Side-chain replacements in a minibinder designed against thioredoxin

The target was a thioredoxin from Bacteria candidate phyla: MILLTDENFKEEIQNSQKPMLVDFWSAHCLPCFMLFPVLEKLSEEYKDRALFAKLNIDESPNTARDYEIDRIPLVLLFKEGKLAGGFVGFQPEETVKEWLEKNLAQ

The starting binder had 71 residues: SAIRRRVRNLYNDVRAFLNFLESQPQDYSDLIRDAREILEELRNAGSSERELAETRKRALDKFYDVTNRAQ

Co-folded model of the target and the binder:
């Protein structure tokens, strides 16, 4: 997965050639760690359809503030630099796959 | 290389999870041991793309198991 920070977030989102899924997480968040292997596996399966990224909100507070993040993990999907969807909290692999299929469809 | 970066990133993710487990009041001794073994396996990954990919796959499956057992 791509590592996003306050320094590169806007550039990576704007320049993405594919939809970009961003996982907002914290080092103090067990459900965030449960989601890592799920998204890492799906990043390989969906590599032709989407880019997968994550941002640590403890280390990138400006971006966390810009999106008013108050619950984590938060997963946001960007298409053509614009917010296109999201979900909050841990989801098992099959649930995330179903969500991706709906949200990567036009 | 993309696979070498993915192995390094997985190492950092498992390290962050280990640090989380060690900071908790709960007794996560078995999970801490298992997370440390994942880190050692990733540290000892071979240098070829095939070896890196195989090591990453095994480590990722173990990380999946360990994180699920932590809930």
């Amino acid at each position: 997965m791509i590592l996003l920070t306050d320094e590169n977030f806007k550039e990576e989102i704007q320049n993405s050639q594919k939809p970009m899924l961003v996982d907002f997480w914290s080092a103090h968040c067990l459900p965030c760690f449960m989601l890592f292997p799920v998204l890492e596996k799906l990043s390989e399966e969906y590599k032709d359809r989407a880019l997968f990224a994550k941002l640590n909100i403890d280390e990138s507070p400006n971006t966390a503030r810009d999106y008013e993040i108050d619950r984590i993990p938060l997963v946001l999907l960007f298409k053509e630099g614009k917010l296109a969807g999201g979900f909050v909290g841990f989801q098992p692999e099959e649930t995330v796959k179903e969500w991706l299929e709906k949200n990567l469809a036009q | 290389s993309a696979i070498r970066r993915r192995v390094r990133n997985l190492y950092n993710d498992v390290r962050a999870f280990l640090n989380f487990l060690e900071s908790q009041p709960q007794d996560y001794s078995d999970l801490i041991r298992d997370a440390r073994e994942i880190l050692e396996e990733l540290r000892n990954a071979g240098s070829s793309e095939r070896e890196l990919a195989e090591t990453r796959k095994r480590a990722l499956d173990k990380f999946y198991d360990v994180t699920n057992r932590a809930q």

The site centered on a hydrophobic, helical stretch of the target comprising Leu30, Phe33, Met34, Phe36 and Pro37, bordered by the charged Glu40, Lys41, Glu44 and Lys54. The binder faced it with helices 1 and 3. All structures and outcomes here were computed and may not reflect real binding. Each variant was made from, and compared with, the best design so far, called the parent.

The first variant, Asn9→Glu, changed a helix 1 residue that grazed target Met1 and Leu3. Predicted affinity decreased. Glu9 kept only a faint contact with Met1, so it may have brought a charge to the interface without gaining a partner.

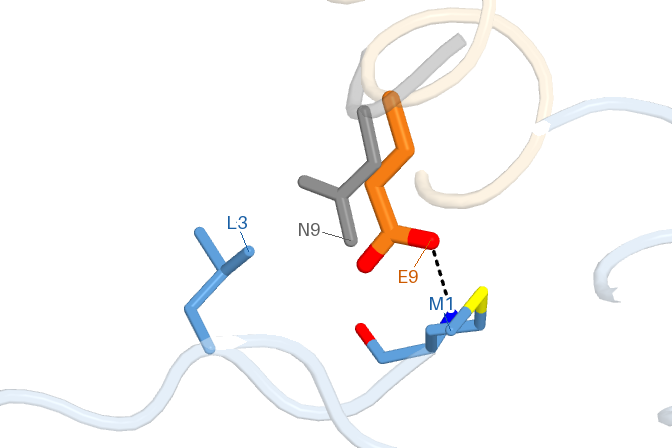
Asn9→Glu beside target Met1 and Leu3, with the old side chain gray, the new one orange and target residues blue. Throughout, dashed lines are the polar contacts of just the one model drawn; only those that persist from model to model count as bonds in the text.

Asn9→Gln + Thr67→Asn paired a change at the same position with one in helix 3, where the threonine lay against target Phe33 and Met34. This variant ranked far lower. Gln9 behaved much as asparagine had. Asn67 hydrogen-bonded to the Phe33 backbone but no longer packed against that residue, and binder Phe63 lost target Phe36. Poorer hydrophobic packing was a plausible cause, although neither replacement was tested alone.

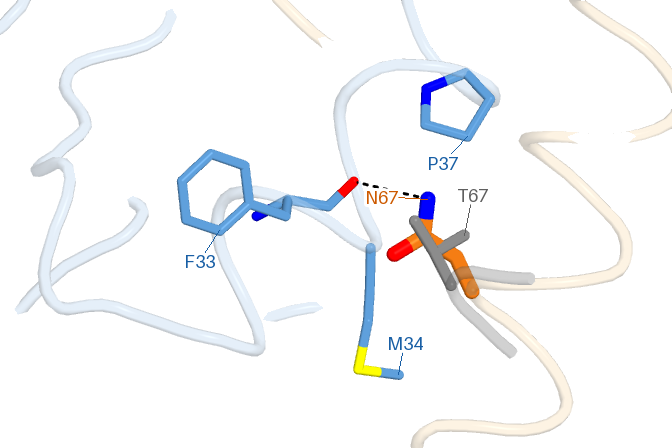
Thr67→Asn with target Phe33, Met34 and Pro37.

Tyr64→Ala removed a helix 3 ring that rested on target Pro37, Val38 and Lys41. The predicted effect was positive, and this variant became the parent. Ala64 touched only Pro37. Lost contacts do not explain a gain, but a small side chain may have let the helix settle more comfortably.

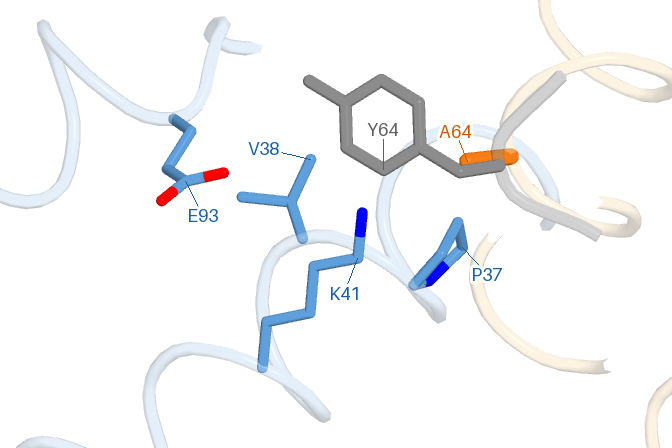
Tyr64→Ala with target Pro37, Val38, Lys41 and Glu93.

Asn68→Ala shortened a helix 3 residue that only brushed target Met34. Predicted affinity was essentially unchanged, and the parent was retained. Alanine made the same marginal contact, suggesting that the amide had contributed little.

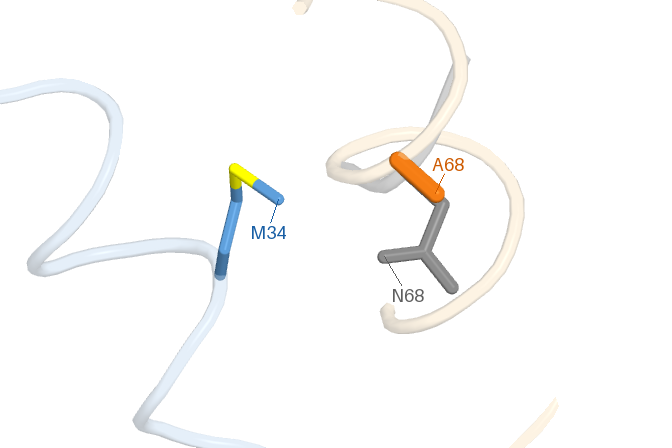
Asn68→Ala beside target Met34.

Thr67→Glu put an acid in place of the threonine lying on target Phe33 and Met34. The variant underperformed badly in silico, and no reliable binding arrangement was predicted. A longer, charged side chain was probably hard to accommodate against these nonpolar residues.

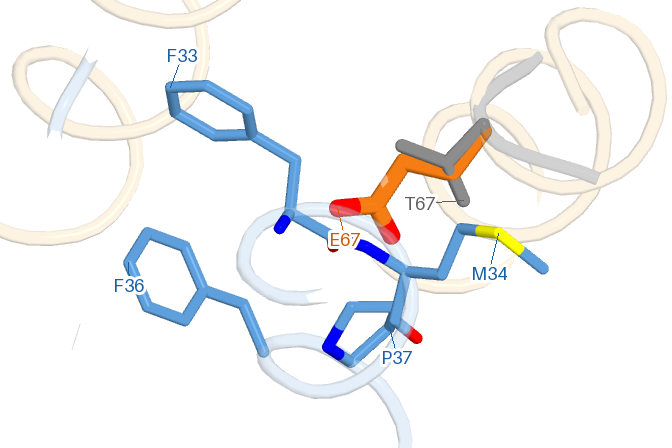
Thr67→Glu, overlaid on the parent's pose, with target Phe33, Met34, Phe36 and Pro37.

Ala70→Val enlarged a residue near the end of helix 3 that touched target Leu30. It ranked lower. Valine reached the same leucine and gained no other partner; its branched side chain may have fitted the space, or the helix, less well.

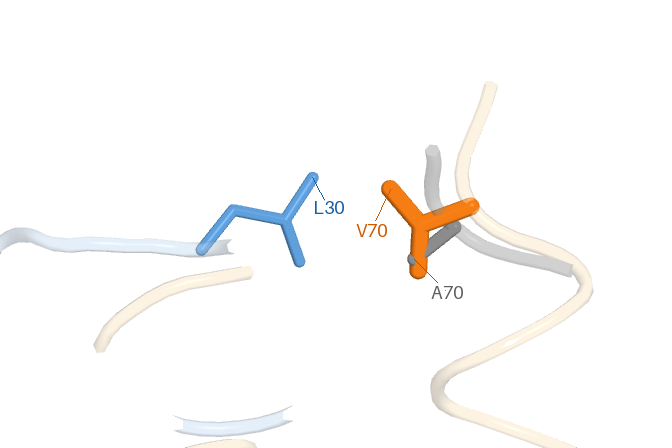
Ala70→Val against target Leu30.

In Ala16→Phe + Phe63→Val, a helix 1 alanine touching target Phe33 grew, while a helix 3 ring covering target Phe36 and Pro37 shrank. Predicted affinity fell sharply, and the binder could not be placed with confidence. Crowding at position 16, a gap at position 63, or both could have been responsible.

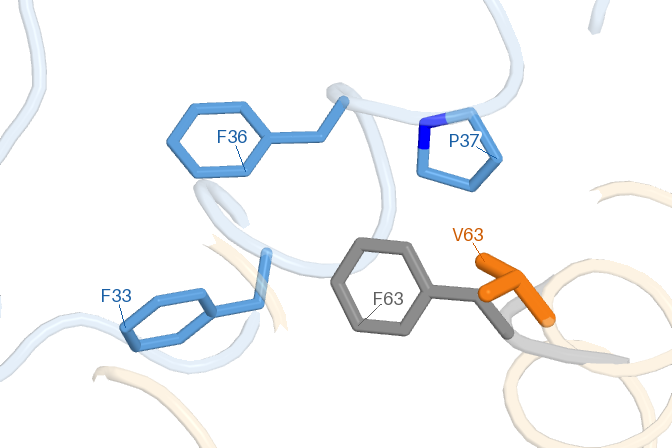
Phe63→Val, overlaid on the parent's pose, with target Phe33, Phe36 and Pro37.

Phe17→Asp exchanged a helix 1 ring that met target Phe33 for a short acid. The predicted effect was strongly negative, leaving no dependable model of the complex. The likely cost was the loss of aromatic packing, compounded by a charge on a hydrophobic face.

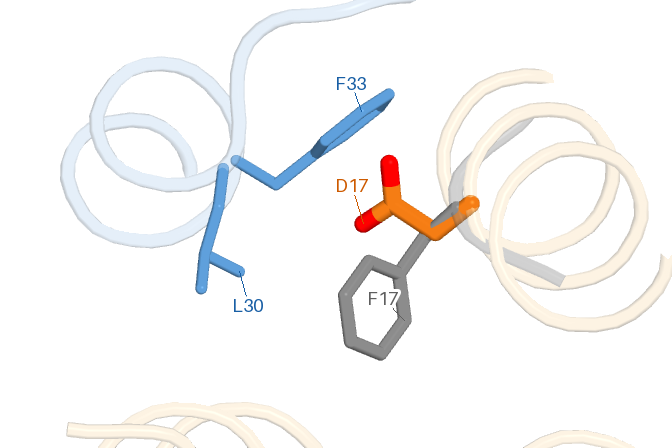
Phe17→Asp, overlaid on the parent's pose, with target Leu30 and Phe33.

Arg6→Glu reversed a charge in helix 1. The arginine had formed a salt bridge with target Glu44 in the starting design but scarcely reached it in the parent. The variant ranked about level and was not carried forward. Glu6 made no persistent target contact, consistent with a dispensable position at the rim.

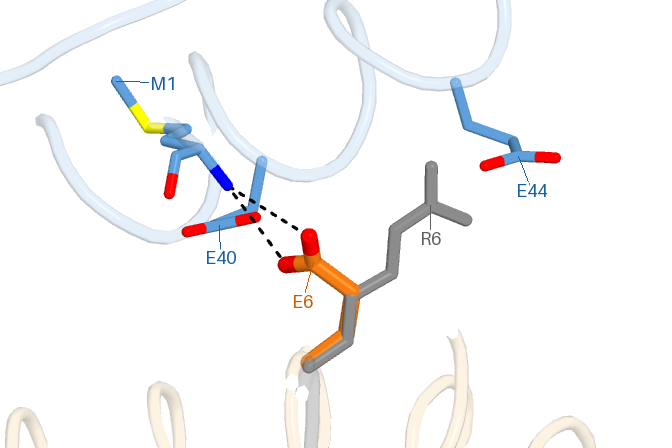
Arg6→Glu near target Met1, Glu40 and Glu44.

Asp13→Asn + Asp61→Arg replaced two acids. Asp13, in helix 1, lay on target Phe36 and formed a salt bridge with Lys54, close to the like-charged Glu40; Asp61, in helix 3, grazed target Lys41. The pair was expected to reduce affinity greatly. Asn13 stayed on Phe36 and hydrogen-bonded to Lys54, while Arg61 found no stable partner. Giving up a salt bridge without added packing may have hurt, as may a positive charge near Lys41.

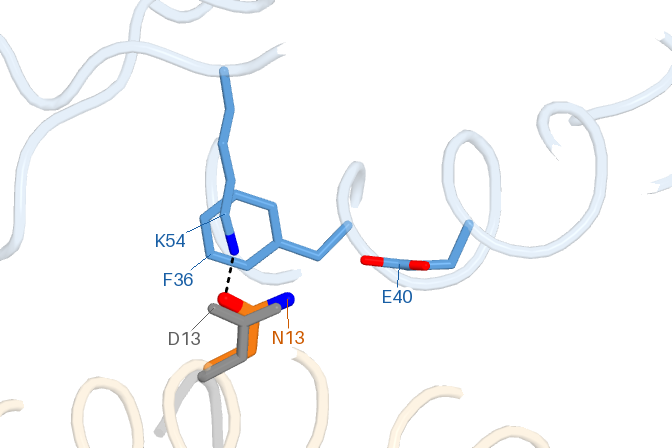
Asp13→Asn with target Phe36, Glu40 and Lys54.

Phe20→Asp + Arg56→Lys altered a helix 1 ring nestled against target His28, Leu30 and Phe33, and a helix 3 arginine that paired with target Glu40 and Glu44. Predicted affinity decreased steeply. Asp20 hydrogen-bonded to His28 and still touched Phe33 but lost Leu30, and Lys56 bridged only to Glu40. The missing ring seemed the likelier cause, though the two effects were not separated.

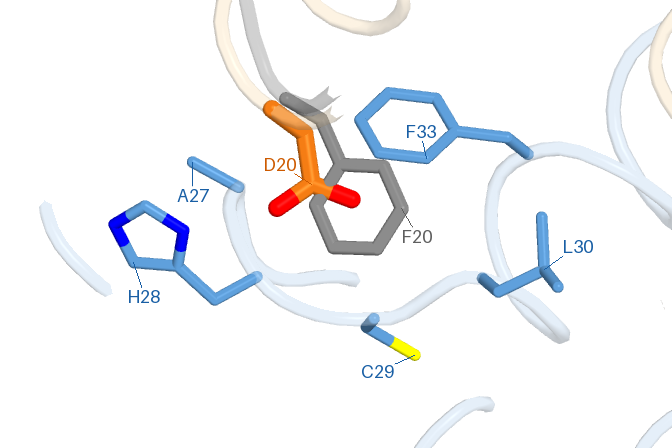
Phe20→Asp with target Ala27, His28, Leu30 and Phe33.

Thr67→His introduced a ring where the threonine met target Phe33 and Met34. It ranked far below the parent, and its placement on the target was uncertain. Together with the glutamate result, this suggested little room for a larger polar side chain.

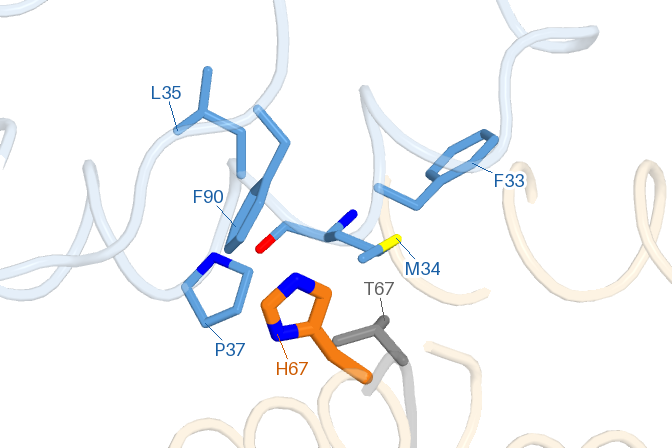
Thr67→His, overlaid on the parent's pose, with target Phe33, Met34 and Pro37.

Ala64→Leu + Thr67→Ser added bulk over target Pro37 and removed a methyl group beside target Phe33 and Met34. The combination underperformed in silico. Leu64 additionally reached target Val38, while Ser67 hydrogen-bonded to the Met34 backbone and lost Phe33. The binder's tail also shifted, with Ala70 moving from target Leu30 to Met34 and Gln71 from Met34 to Phe90. Either replacement might have unsettled helix 3.

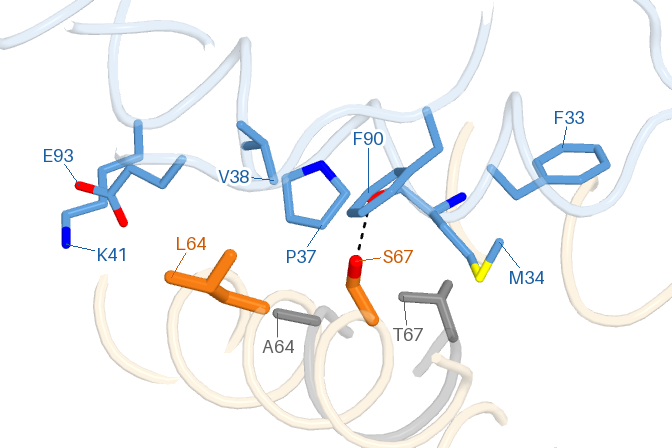
Ala64→Leu + Thr67→Ser with target Phe33, Met34, Pro37, Val38 and Phe90.

Arg56→Tyr substituted a neutral ring for the arginine that formed salt bridges with target Glu40 and Glu44. The predicted effect was negligible, so the parent stood. Tyr56 hydrogen-bonded to Glu40, and binder Arg6 gained a hydrogen bond to target Ser43. The salt bridges were apparently replaceable, perhaps because water weakens such pairs at an interface's edge.

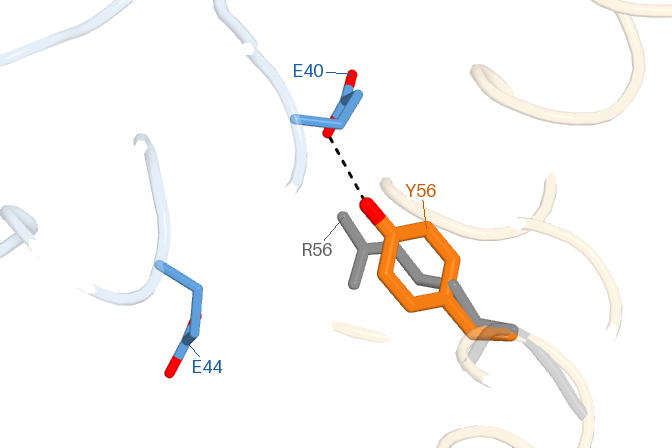
Arg56→Tyr with target Glu40 and Glu44.

Phe17→Gly + Phe20→Ile removed both helix 1 rings that touched target Phe33, the latter also covering His28 and Leu30. This was expected to reduce affinity severely, and no trustworthy pose emerged. Much nonpolar surface was lost, and glycine may also have weakened the helix.

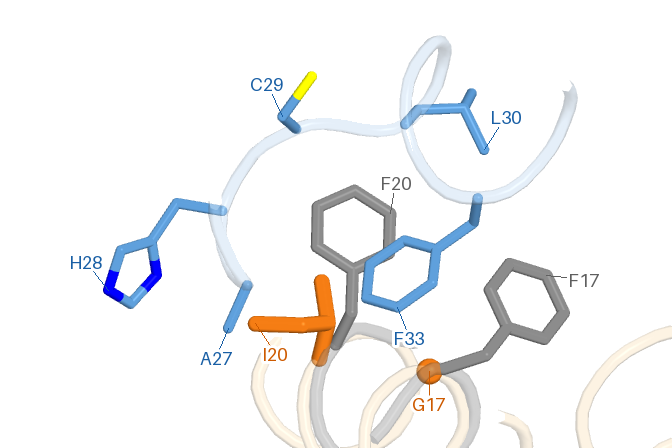
Phe17→Gly + Phe20→Ile, overlaid on the parent's pose, with target His28, Leu30 and Phe33.

Phe20→Val, on its own, put a small hydrophobic residue in place of the ring against target His28, Leu30 and Phe33. The variant ranked much lower. Val20 touched Ala27, Leu30 and Phe33 but not His28, and binder Phe17 gained contact with Leu30 as binder Ala70 lost it. Hydrophobicity alone seemed insufficient; the position probably needed the ring's breadth.

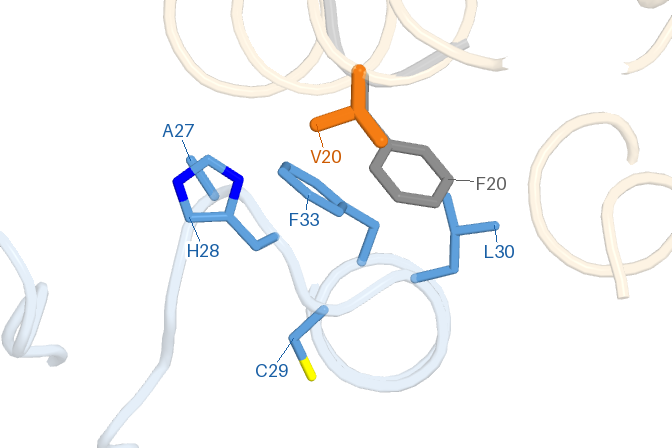
Phe20→Val with target Ala27, His28, Leu30 and Phe33.

Ala70→Met placed a long, flexible side chain where alanine touched target Leu30. Predicted affinity dropped markedly. Met70 still contacted Leu30, but binder Thr67 lost target Phe33. Since valine had also fared poorly, extra bulk here may have pushed helix 3 away from the surface.

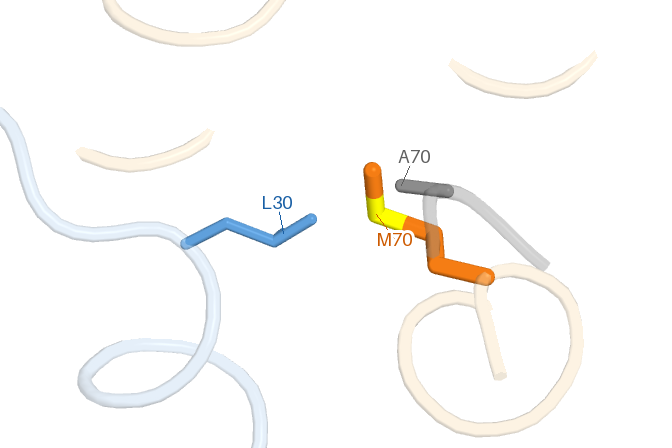
Ala70→Met against target Leu30.

Asn9→Glu + Asp13→Met changed the asparagine that brushed target Met1 and Leu3, along with the aspartate that lay on target Phe36, paired with Lys54 and sat near Glu40. The variant outperformed the parent in silico and replaced it. Met13 packed against target Trp25, Phe33, Phe36 and Lys54. Glu9 hydrogen-bonded to the Met1 backbone, despite lying close to Glu40. Binder Phe63 also gained packing with target Phe33, and binder Arg56 with Glu40. Methionine's fit among the aromatic residues plausibly outweighed the lost salt bridge. Glu9 alone had been unfavorable in an earlier parent, but Met13 was never tested alone, so the gain belonged to the pair.

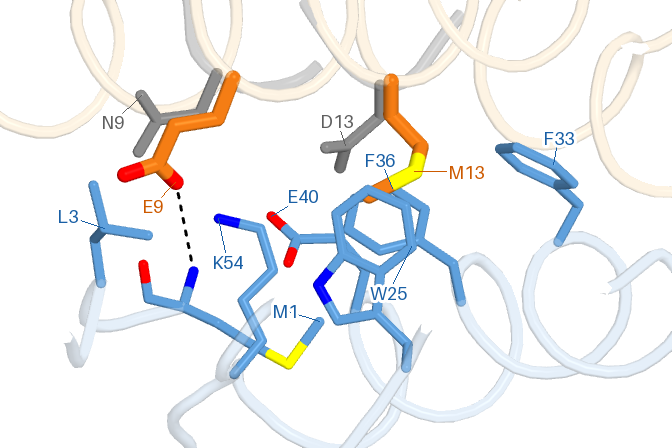
Asn9→Glu + Asp13→Met with target Met1, Trp25, Phe33, Phe36, Glu40 and Lys54.

The best design overall carried Asn9→Glu + Asp13→Met + Tyr64→Ala and ranked far above the start, with a confidently predicted interface: SAIRRRVRELYNMVRAFLNFLESQPQDYSDLIRDAREILEELRNAGSSERELAETRKRALDKFADVTNRAQ

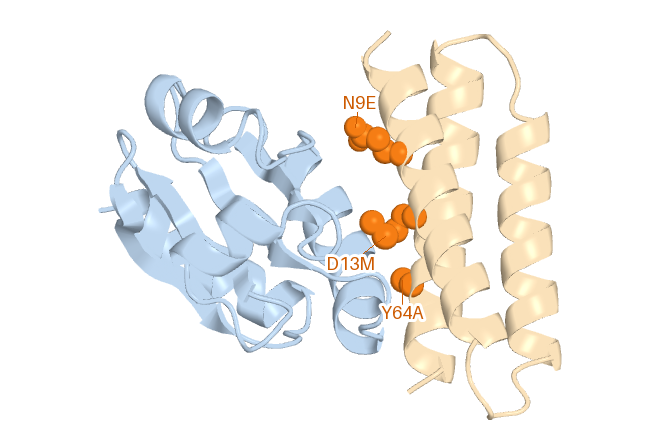
The final complex, with the target pale blue, the binder pale orange and the side chains that differ from the start shown as orange spheres.

For this target, the predictions favored close hydrophobic coverage of Phe33 and its neighbors. On binder helix 1, that meant phenylalanines at 17 and 20 and, in combination with Glu9, a methionine at 13 reaching target Trp25 and Phe36. On helix 3, they favored small residues: alanine at 64 over target Pro37, threonine at 67 against Phe33 and Met34, and alanine at 70 against Leu30. Binder Ala16 and Phe63 also appeared worth keeping, although they were changed only together, while Leu60 lay on target Pro37 and Glu40 but went untested. Peripheral positions 6, 56 and 68 each tolerated a quite different side chain. The changes to avoid, by these predictions, were shrinking the central rings, putting charge at 17 or 67, adding bulk at 64, 67 or 70, and trading nonpolar packing for a hydrogen bond.